Researcher: The site features a histidine set between two prolines on a loop of the target, a putative HAD superfamily hydrolase from Prosthecobacter, or possibly one domain of it. The binder is a 63-residue minibinder.

The target sequence is MSRPLISFDAAGTLIQVSQPVGRTYAEFAARHGIQVDETALKRAFKSLWGQIPPPHRPEGVKADDDERSWWQQLAARVFETALGTAIPREVFEPLFDGLYRHFAQPEAWIVFDDVKPVLDDLAQDHALCVLSNFDRRLLQILEGHEMTSYFSHVILSSEVGAAKPHPRMFDTALRLMEATPEESWHVGDDDHCDIQGARVLGWKAFAVSRPEQSLWHLLEKVREK

The starting design is MSDDEKKSRVEIARFVMHSWVDLRPRPGESDDARIARVAKVLMERNGMTEEQAREAVREVLAE

Predicted starting complex, target first:
Amino acid sequence: MSRPLISFDAAGTLIQVSQPVGRTYAEFAARHGIQVDETALKRAFKSLWGQIPPPHRPEGVKADDDERSWWQQLAARVFETALGTAIPREVFEPLFDGLYRHFAQPEAWIVFDDVKPVLDDLAQDHALCVLSNFDRRLLQILEGHEMTSYFSHVILSSEVGAAKPHPRMFDTALRLMEATPEESWHVGDDDHCDIQGARVLGWKAFAVSRPEQSLWHLLEKVREK
Amino acid sequence: MSDDEKKSRVEIARFVMHSWVDLRPRPGESDDARIARVAKVLMERNGMTEEQAREAVREVLAE
């Protein structure tokens, strides 16, 4: 009898940035001689995240650059919005390279305190995967935090060629994990991409909003008698 | 058919039409062609009848 599936988003669900993204952007900009308001960067990032179209490719076609150029476009627009002017290419390229490499490091991320204990419990009788709008940098982040062994698969939008809430991400998880939607949970912190995205396809969904709704509450929900 | 069920189907249609990149309008595509294309997806993935799916898509387009 196959184990029921629980799939997890990564950022905001399993891990979080070790400091606010806007602060990190401002610090790297300062190293390159650019003064920019941390709060303006935070607002620009949040706004643009929902506006820039996610990468989308025909099924089976992978990005040559693991979608680095997509992140570069986002970052460039974040700085331009916060500054009111574009950073010259010669300055921006090394600035972005530093940011890109920074967010590849396990130390740029913290694992939430409830994650490992809850995964230890759920792994006893569930099949677990990661399903994330992310690129291959997530693999080394999870490995550096000793979390890789929990998950049969780490499913990345950069490799699938479509991002949540597009059905290809969820379909890929079901296929790889040999699961059906009605027996599967998707766990995430983003209402649009995770919760509505999963429910529209017949999955069960659990919204993470710490501390009010943590992975301890997921465990309670899954274990209801 | 209840109003709550019809509202739910329209909400699903609106979500997929705005959120699934491959269901956005194609160049030169008529409304009728788009209705048929999106309805097929709703039938396959959300269990709607053809009539239900087409009605939901038309409702979204009328917004």
């Amino acid at each position: 009898m196959s184990r029921p599936l629980i799939s997890f988003d990564a950022a905001g669900t399993l891990i979080q940035v070790s400091q606010p993204v806007g602060r990190t952007y401002a610090e790297f900009a300062a190293r390159h001689g650019i003064q920019v308001d941390e709060t303006a960067l935070k607002r620009a990032f949040k706004s643009l995240w929902g506006q820039i179209p996610p990468p989308h490719r025909p099924e089976g076609v992978k990005a040559d650059d693991d979608e680095r150029s997509w992140w570069q476009q986002l970052a460039a627009r974040v700085f331009e919005t916060a500054l009111g002017t574009a950073i010259p290419r010669e300055v921006f390229e090394p600035l972005f390279d530093g940011l890109y490499r920074h967010f590849a490091q396990p130390e740029a991320w913290i694992v939430f305190d409830d994650v490992k204990p809850v995964l230890d419990d759920l792994a006893q009788d569930h099949a677990l995967c990661v399903l994330s709008n992310f690129d291959r940098r997530l693999l080394q982040i999870l490995e550096g935090h000793e979390m890789t062994s929990y998950f049969s698969h780490v499913i990345l939008s950069s490799e699938v060629g479509a991002a949540k809430p597009h059905p290809r991400m969820f379909d890929t998880a079901l296929r790889l994990m040999e699961a059906t939607p009605e027996e599967s949970w998707h766990v995430g912190d983003d209402d649009h991409c995770d919760i509505q995205g999963a429910r529209v396809l017949g999955w069960k969904a659990f919204a993470v909003s710490r501390p009010e709704q943590s992975l301890w509450h997921l465990l309670e929900k899954v274990r209801e008698k | 058919m209840s109003d709550d069920e019809k509202k739910s189907r329209v909400e699903i249609a609106r979500f997929v039409m705005h959120s699934w990149v491959d269901l956005r309008p194609r160049p030169g595509e008529s409304d009728d062609a788009r209705i048929a294309r999106v309805a097929k997806v709703l039938m396959e993935r959300n269990g709607m009848t053809e009539e239900q799916a087409r009605e939901a898509v038309r409702e979204v387009l009328a917004e």

How do they meet?

Modeller: Every structure and binding outcome here is a computational prediction, not a measurement. That histidine, the target's His166, hydrogen-bonds to binder Asp22. The binder's Phe15 lies against the target's Pro165, His192, Gln196, Gly197 and Val200. Binder Trp20 hydrogen-bonds to the backbone of target Pro165 and rests on His166, Pro167 and Leu201, while binder Arg45 forms a salt bridge with target Asp171.

Researcher: Describe the change in predicted affinity from editing the binder's lysine 7 to leucine and aspartate 22 to glutamate.

Modeller: Predicted affinity rises, and both edits carry forward. Lys7, on a loop, has no lasting contact, whereas Leu7 settles against the target's Arg199 and Val200, plausibly a better home for a nonpolar side chain. Glu22 keeps aspartate's hydrogen bond and packing with target His166. Binder Ile12, Ser19 and Trp20 lose some contact, and neither edit can be credited alone.

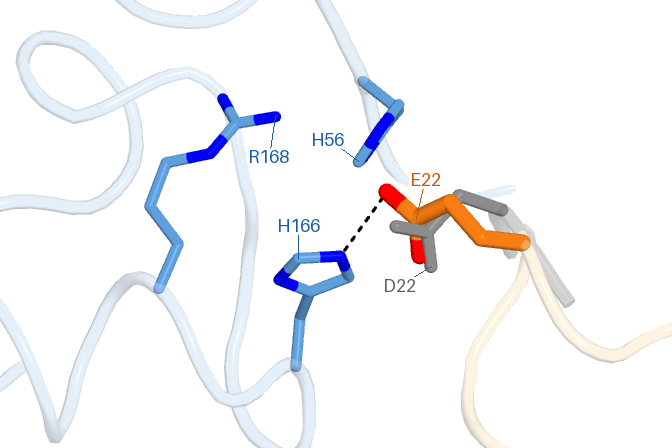
Aspartate 22 to glutamate, with the old side chain gray, the new one orange, and the target's His56, His166 and Arg168 blue. Here and below, any dashes link polar atoms that lie close in one sampled model; the text goes by what most predictions agree on, which may be fewer bonds.

Researcher: What does phenylalanine 15 to leucine do to predicted affinity?

Modeller: It lowers it sharply against the best design so far, and no reliable binding arrangement emerges. From the binder's first helix, Phe15 spans the target's patch from Pro165 to Val200. Leucine is also hydrophobic, but probably too small and branched to replace that flat ring.

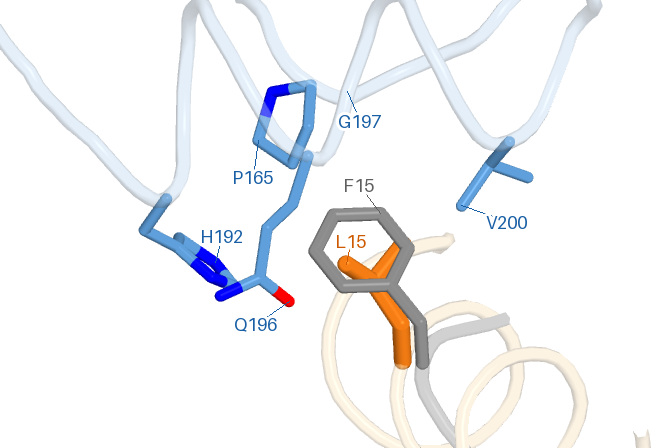
Phenylalanine 15 to leucine, with target Pro165, His192, Gln196, Gly197 and Val200.

Researcher: Say whether valine 21 to leucine hurts or helps modelled binding.

Modeller: It hurts, so valine stays. Both side chains rest on the target's His56 from a binder loop, so the contacts don't explain the loss.

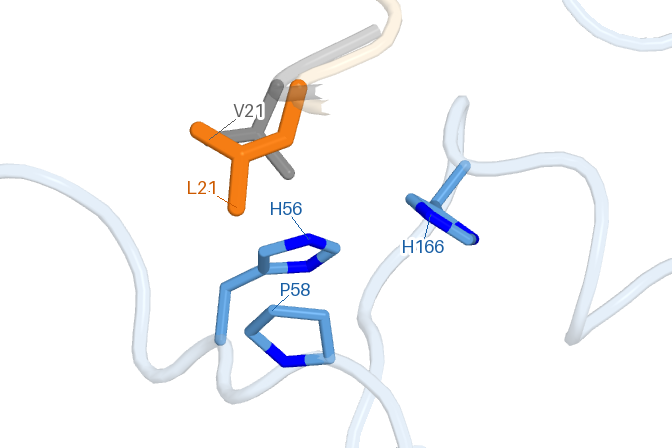
Valine 21 to leucine, with target His56, Pro58 and His166.

Researcher: Good or bad for predicted binding: glutamate 22 to tryptophan?

Modeller: Very bad, and the binder can no longer be placed with confidence. Glu22 hydrogen-bonds to the target's His166. Tryptophan removes the carboxylate and adds a bulky ring, which may not fit between these loops.

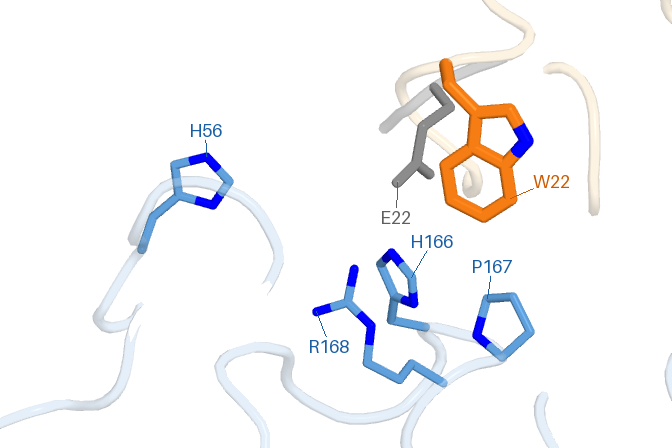
Glutamate 22 to tryptophan, with target His56, His166, Pro167 and Arg168.

Researcher: How does predicted affinity change with aspartate 3 to glutamate?

Modeller: It holds steady, and the edit is not kept. Asp3, in the binder's opening strand, only grazes target Arg199, and Glu3 finds no consistent partner. Binder Ser19 regains a hydrogen bond to target His192 without evident benefit.

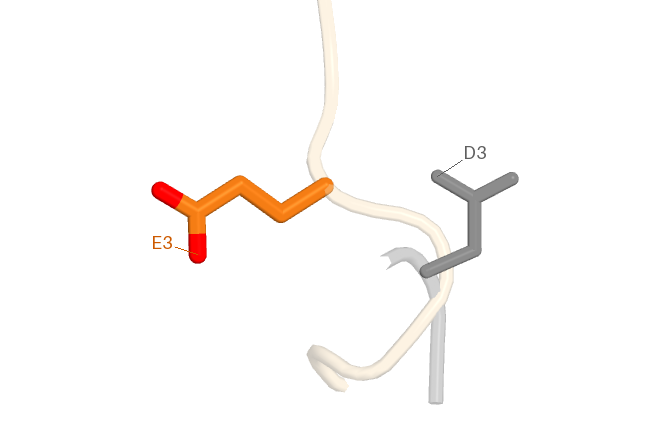
Aspartate 3 to glutamate, with the old binder laid onto the new pose and no target residue close enough to draw.

Researcher: What do phenylalanine 15 to tyrosine and glutamate 22 to methionine do to expected affinity?

Modeller: They lower it greatly, leaving no trustworthy pose. Tyrosine adds a hydroxyl to the ring lying by target Gly197 and Val200, while methionine removes the carboxylate that bonds to target His166. Either could be responsible.

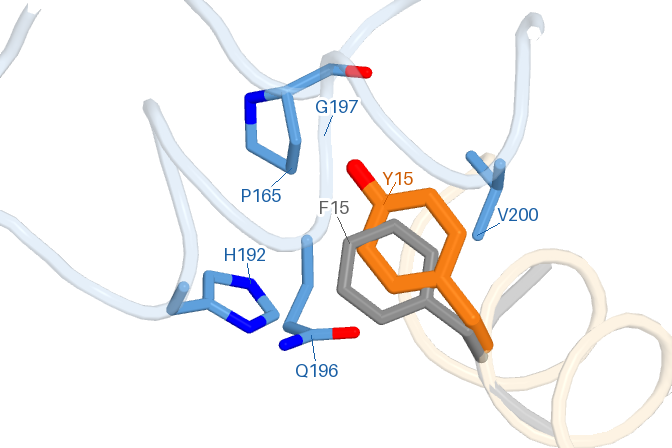
Phenylalanine 15 to tyrosine, with the variant laid onto the earlier pose beside target Pro165, His192, Gln196, Gly197 and Val200.

Researcher: Do glutamate 22 to aspartate and glutamine 52 to glutamate hurt or help predicted binding?

Modeller: Neither, so the best design so far stands. Asp22 keeps the contacts with target His166 and adds a hydrogen bond to target His56. Position 52, in the binder's third helix, has no regular partner before or after. Either acid seems workable at 22 in this setting.

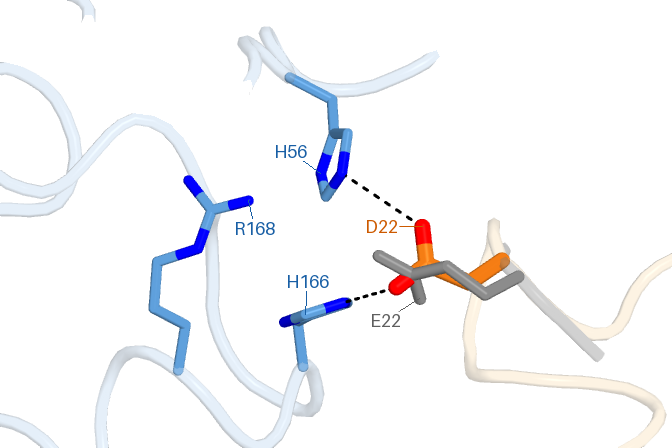
Glutamate 22 to aspartate, with target His56, His166 and Arg168.

Researcher: Good or bad for modelled binding: serine 2 to alanine with aspartate 3 to tyrosine?

Modeller: Good, and this becomes the best design so far. Where Ser2 had no stable contact, Ala2 nestles against the target's Trp185, Phe206 and Lys221. Where Asp3 merely brushed Arg199, Tyr3 lies on target Ile195, Arg199 and Ala205, and bonds backbone to backbone with Ala205. Binder Met1 gains hydrogen bonds to target Ala207 and Gln213, and binder Asp4 meets target Lys204. The binder's strand now pairs with the target's, probably aided by the added nonpolar surface, though the edits' shares can't be separated.

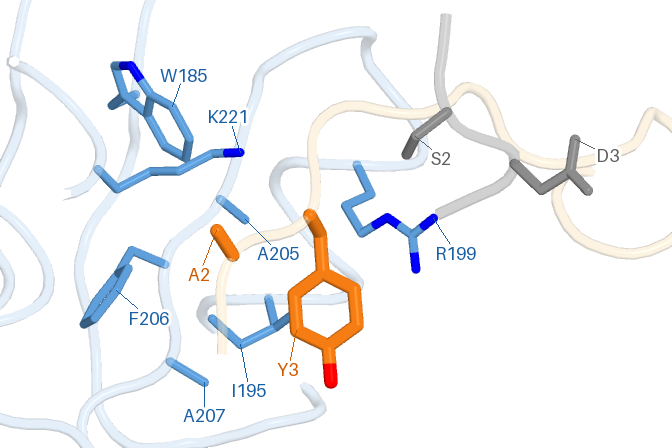
Aspartate 3 to tyrosine and serine 2 to alanine, with the old binder laid onto the new pose beside target Trp185, Ile195, Arg199, Ala205, Phe206, Ala207 and Lys221.

Researcher: Describe the change in predicted affinity from phenylalanine 15 to methionine.

Modeller: It falls steeply. Met15 still reaches the target's Pro165, Gln196 and Val200 but loses His192 and Gly197, suggesting that a slim, flexible chain covers the patch poorly. Binder Ser19 picks up target His192, while binder Met1, Ala2 and Asp4 each give up some contact.

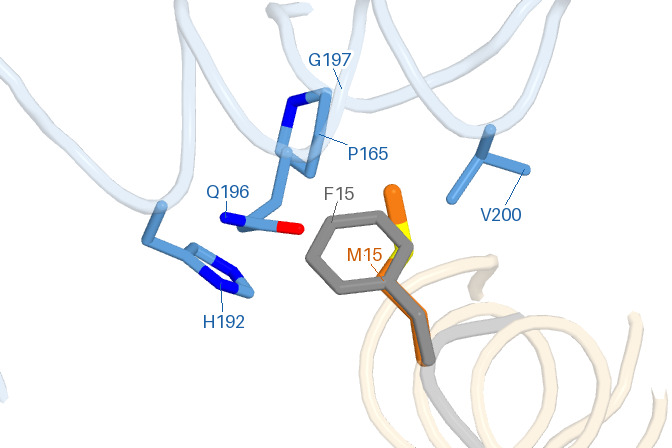
Phenylalanine 15 to methionine, with target Pro165, His192, Gln196, Gly197 and Val200.

Researcher: What do phenylalanine 15 to glutamate and glutamate 22 to methionine do to computed affinity?

Modeller: They lower it by a wide margin, and the binder docks differently. Glu15 abandons the phenylalanine's patch, touching target Thr172 and forming a salt bridge with Arg175. Met22 loses glutamate's bonds to target His56 and His166. Burying a charge in the old patch would likely be costly, but both edits may contribute.

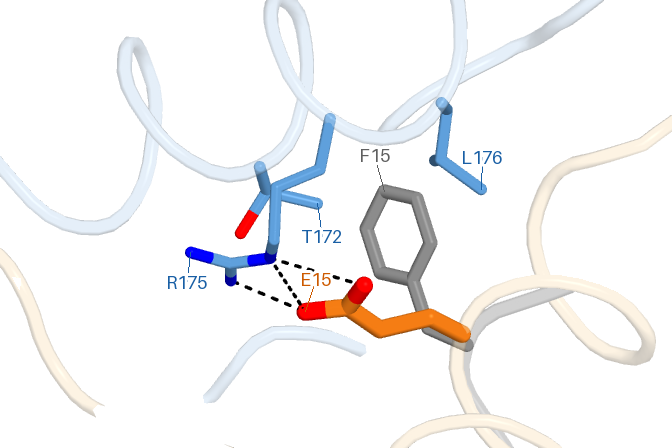
Phenylalanine 15 to glutamate, with the old binder laid onto the new pose beside target Thr172, Arg175 and Leu176.

Researcher: Say whether valine 21 to proline hurts or helps predicted binding.

Modeller: It helps, and Pro21 joins the best design so far. Val21 leans on target His56, whereas Pro21 just skims target His166, so contacts don't account for the gain. Proline restricts the backbone and may hold the loop bearing binder Trp20 and Glu22 in a useful shape, something neither valine nor leucine would enforce.

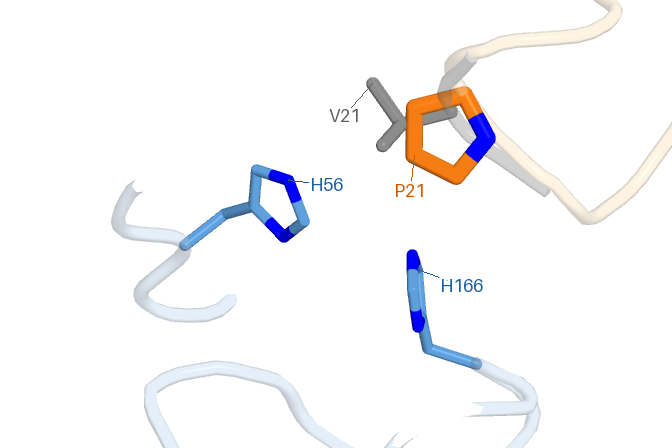
Valine 21 to proline, with target His56 and His166.

Researcher: Good or bad for expected binding: methionine 1 to tryptophan with phenylalanine 15 to tyrosine?

Modeller: Very bad. Trp1 preserves the backbone's bonds to target Ala207 and Gln213. Tyr15 keeps the ring's packing and adds hydrogen bonds to the target backbone at His192 and Gly197, while binder Ile12 loses target Val200. These contacts hardly explain so large a drop. Both designs with Tyr15 fare badly, which makes the hydroxyl suspect, but each carries another edit.

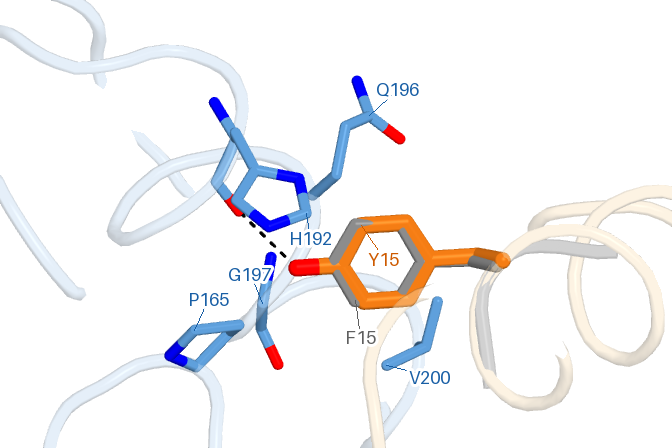
Phenylalanine 15 to tyrosine, with target Pro165, His192, Gln196, Gly197 and Val200.

Researcher: How does predicted affinity respond to arginine 24 to isoleucine?

Modeller: It holds steady, so arginine stays. Neither side chain at this loop position engages the target consistently, which probably explains why removing the charge matters so little.

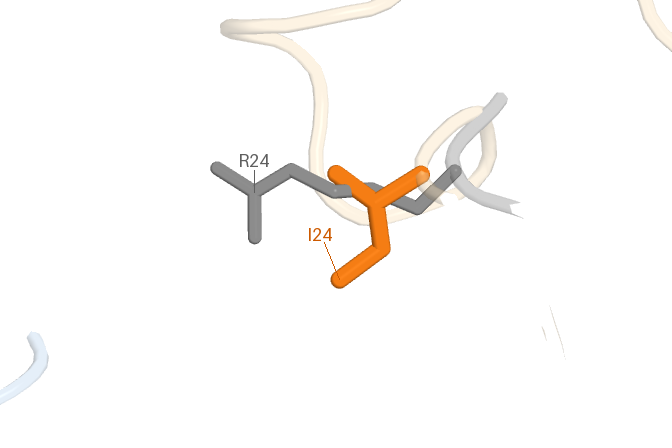
Arginine 24 to isoleucine, with no target residue near enough to show.

Researcher: What do proline 25 to glutamine and methionine 48 to tryptophan do to modelled affinity?

Modeller: Nothing meaningful, and neither is kept. Both loop positions lack sustained target contact before and after. Binder Arg45 stops packing against target Pro167, and binder Asn46 loses its bond to the backbone of target Val200, at no clear cost.

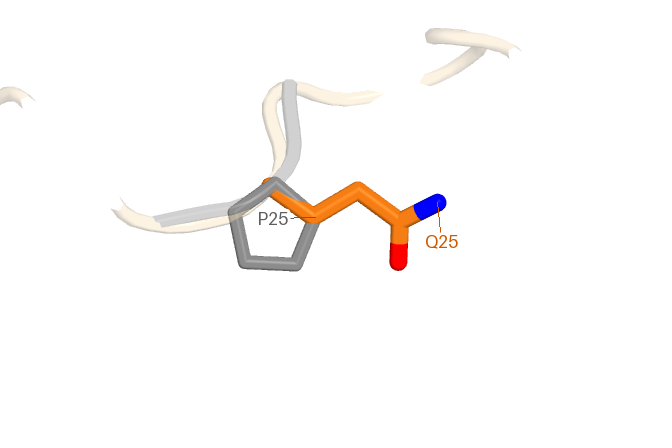
Proline 25 to glutamine, with no target residue close enough to draw.

Researcher: Does methionine 48 to tryptophan alone hurt or help predicted binding?

Modeller: Neither. The larger ring finds no partner on the target, just like methionine. Binder Asn46 again loses its bond to target Val200, so that bond looks dispensable.

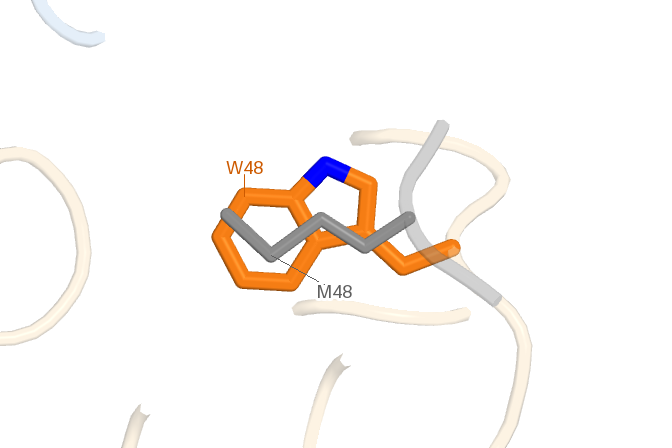
Methionine 48 to tryptophan, with no target residue in range.

Researcher: Good or bad for computed binding: arginine 24 to isoleucine with proline 25 to glutamine?

Modeller: Neither good nor bad. Old and new residues alike make no lasting contact with the target, and the best design so far is unchanged.

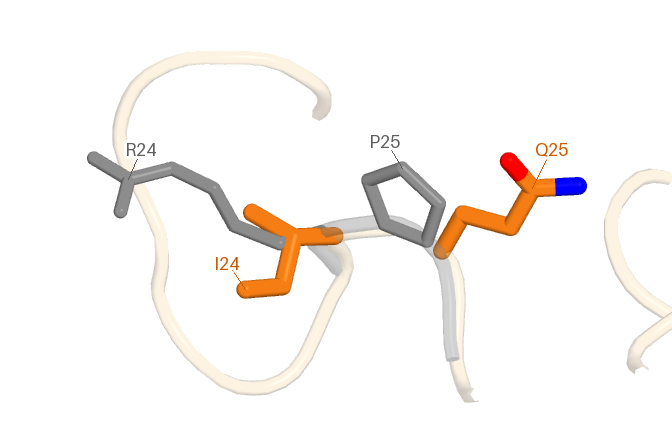
Arginine 24 to isoleucine and proline 25 to glutamine, with no target residue near enough to show.

Researcher: Describe the change in predicted affinity from glutamate 22 to aspartate alone.

Modeller: It falls, so glutamate stays. Glu22 bonds to and rests on target His166, while Asp22 has no steady hold. Aspartate did reach that histidine in earlier designs with Val21. Perhaps the loop containing Pro21 needs the longer side chain, although those designs differ elsewhere too.

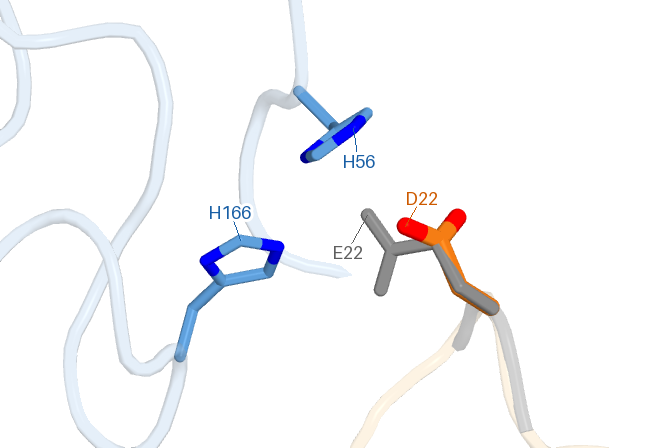
Glutamate 22 to aspartate, with target His56 and His166.

Researcher: What does proline 25 to glutamine alone do to predicted affinity?

Modeller: Nothing meaningful, and it is not kept. Neither residue holds on to the target, and proline's rigidity appears unnecessary at this point in the loop.

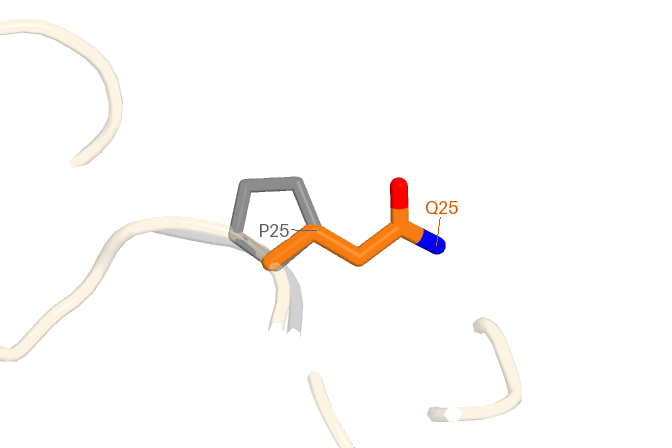
Proline 25 to glutamine, with no target residue in range.

Researcher: Which design comes out best overall?

Modeller: The one combining serine 2 to alanine, aspartate 3 to tyrosine, lysine 7 to leucine, valine 21 to proline and aspartate 22 to glutamate. It is predicted to bind far better than the starting design, and its interface is modelled with confidence.

Its sequence is MAYDEKLSRVEIARFVMHSWPELRPRPGESDDARIARVAKVLMERNGMTEEQAREAVREVLAE

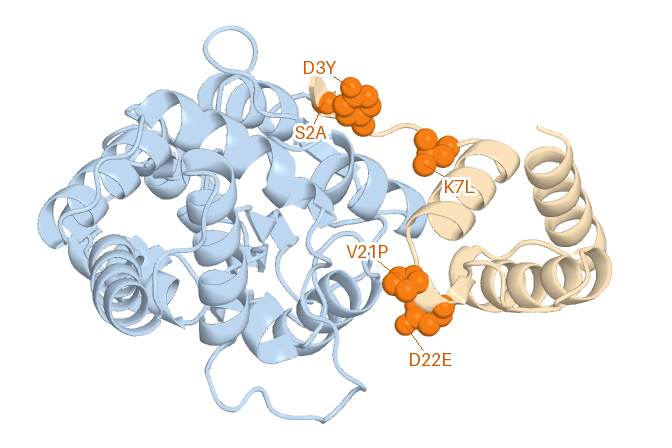
The whole final complex, with the target pale blue, the binder pale orange and side chains that differ from the start as orange spheres.

Researcher: What does this target want from a binder?

Modeller: The predictions favor phenylalanine at binder position 15, covering the target's Pro165, His192, Gln196, Gly197 and Val200. They favor an opening strand paired with target Ala205 and Ala207, carrying a small nonpolar residue at 2 and an aromatic at 3, followed by leucine at 7 against target Arg199 and Val200. Those three side chains all arrive through paired edits, so their individual worth is uncertain.

Near target His166, they favor proline at 21 and an acid at 22, preferably glutamate in the final setting. Binder Trp20 and the salt bridge from binder Arg45 to target Asp171 remain in the interface but are never edited.

The predictions argue against leucine or methionine at 15, leucine at 21 and tryptophan at 22. Tyrosine or glutamate at 15 and methionine at 22 also look risky, though they appear only alongside other edits. The edits at 24, 25, 48 and 52, which lack steady target contact, bring no predicted gain.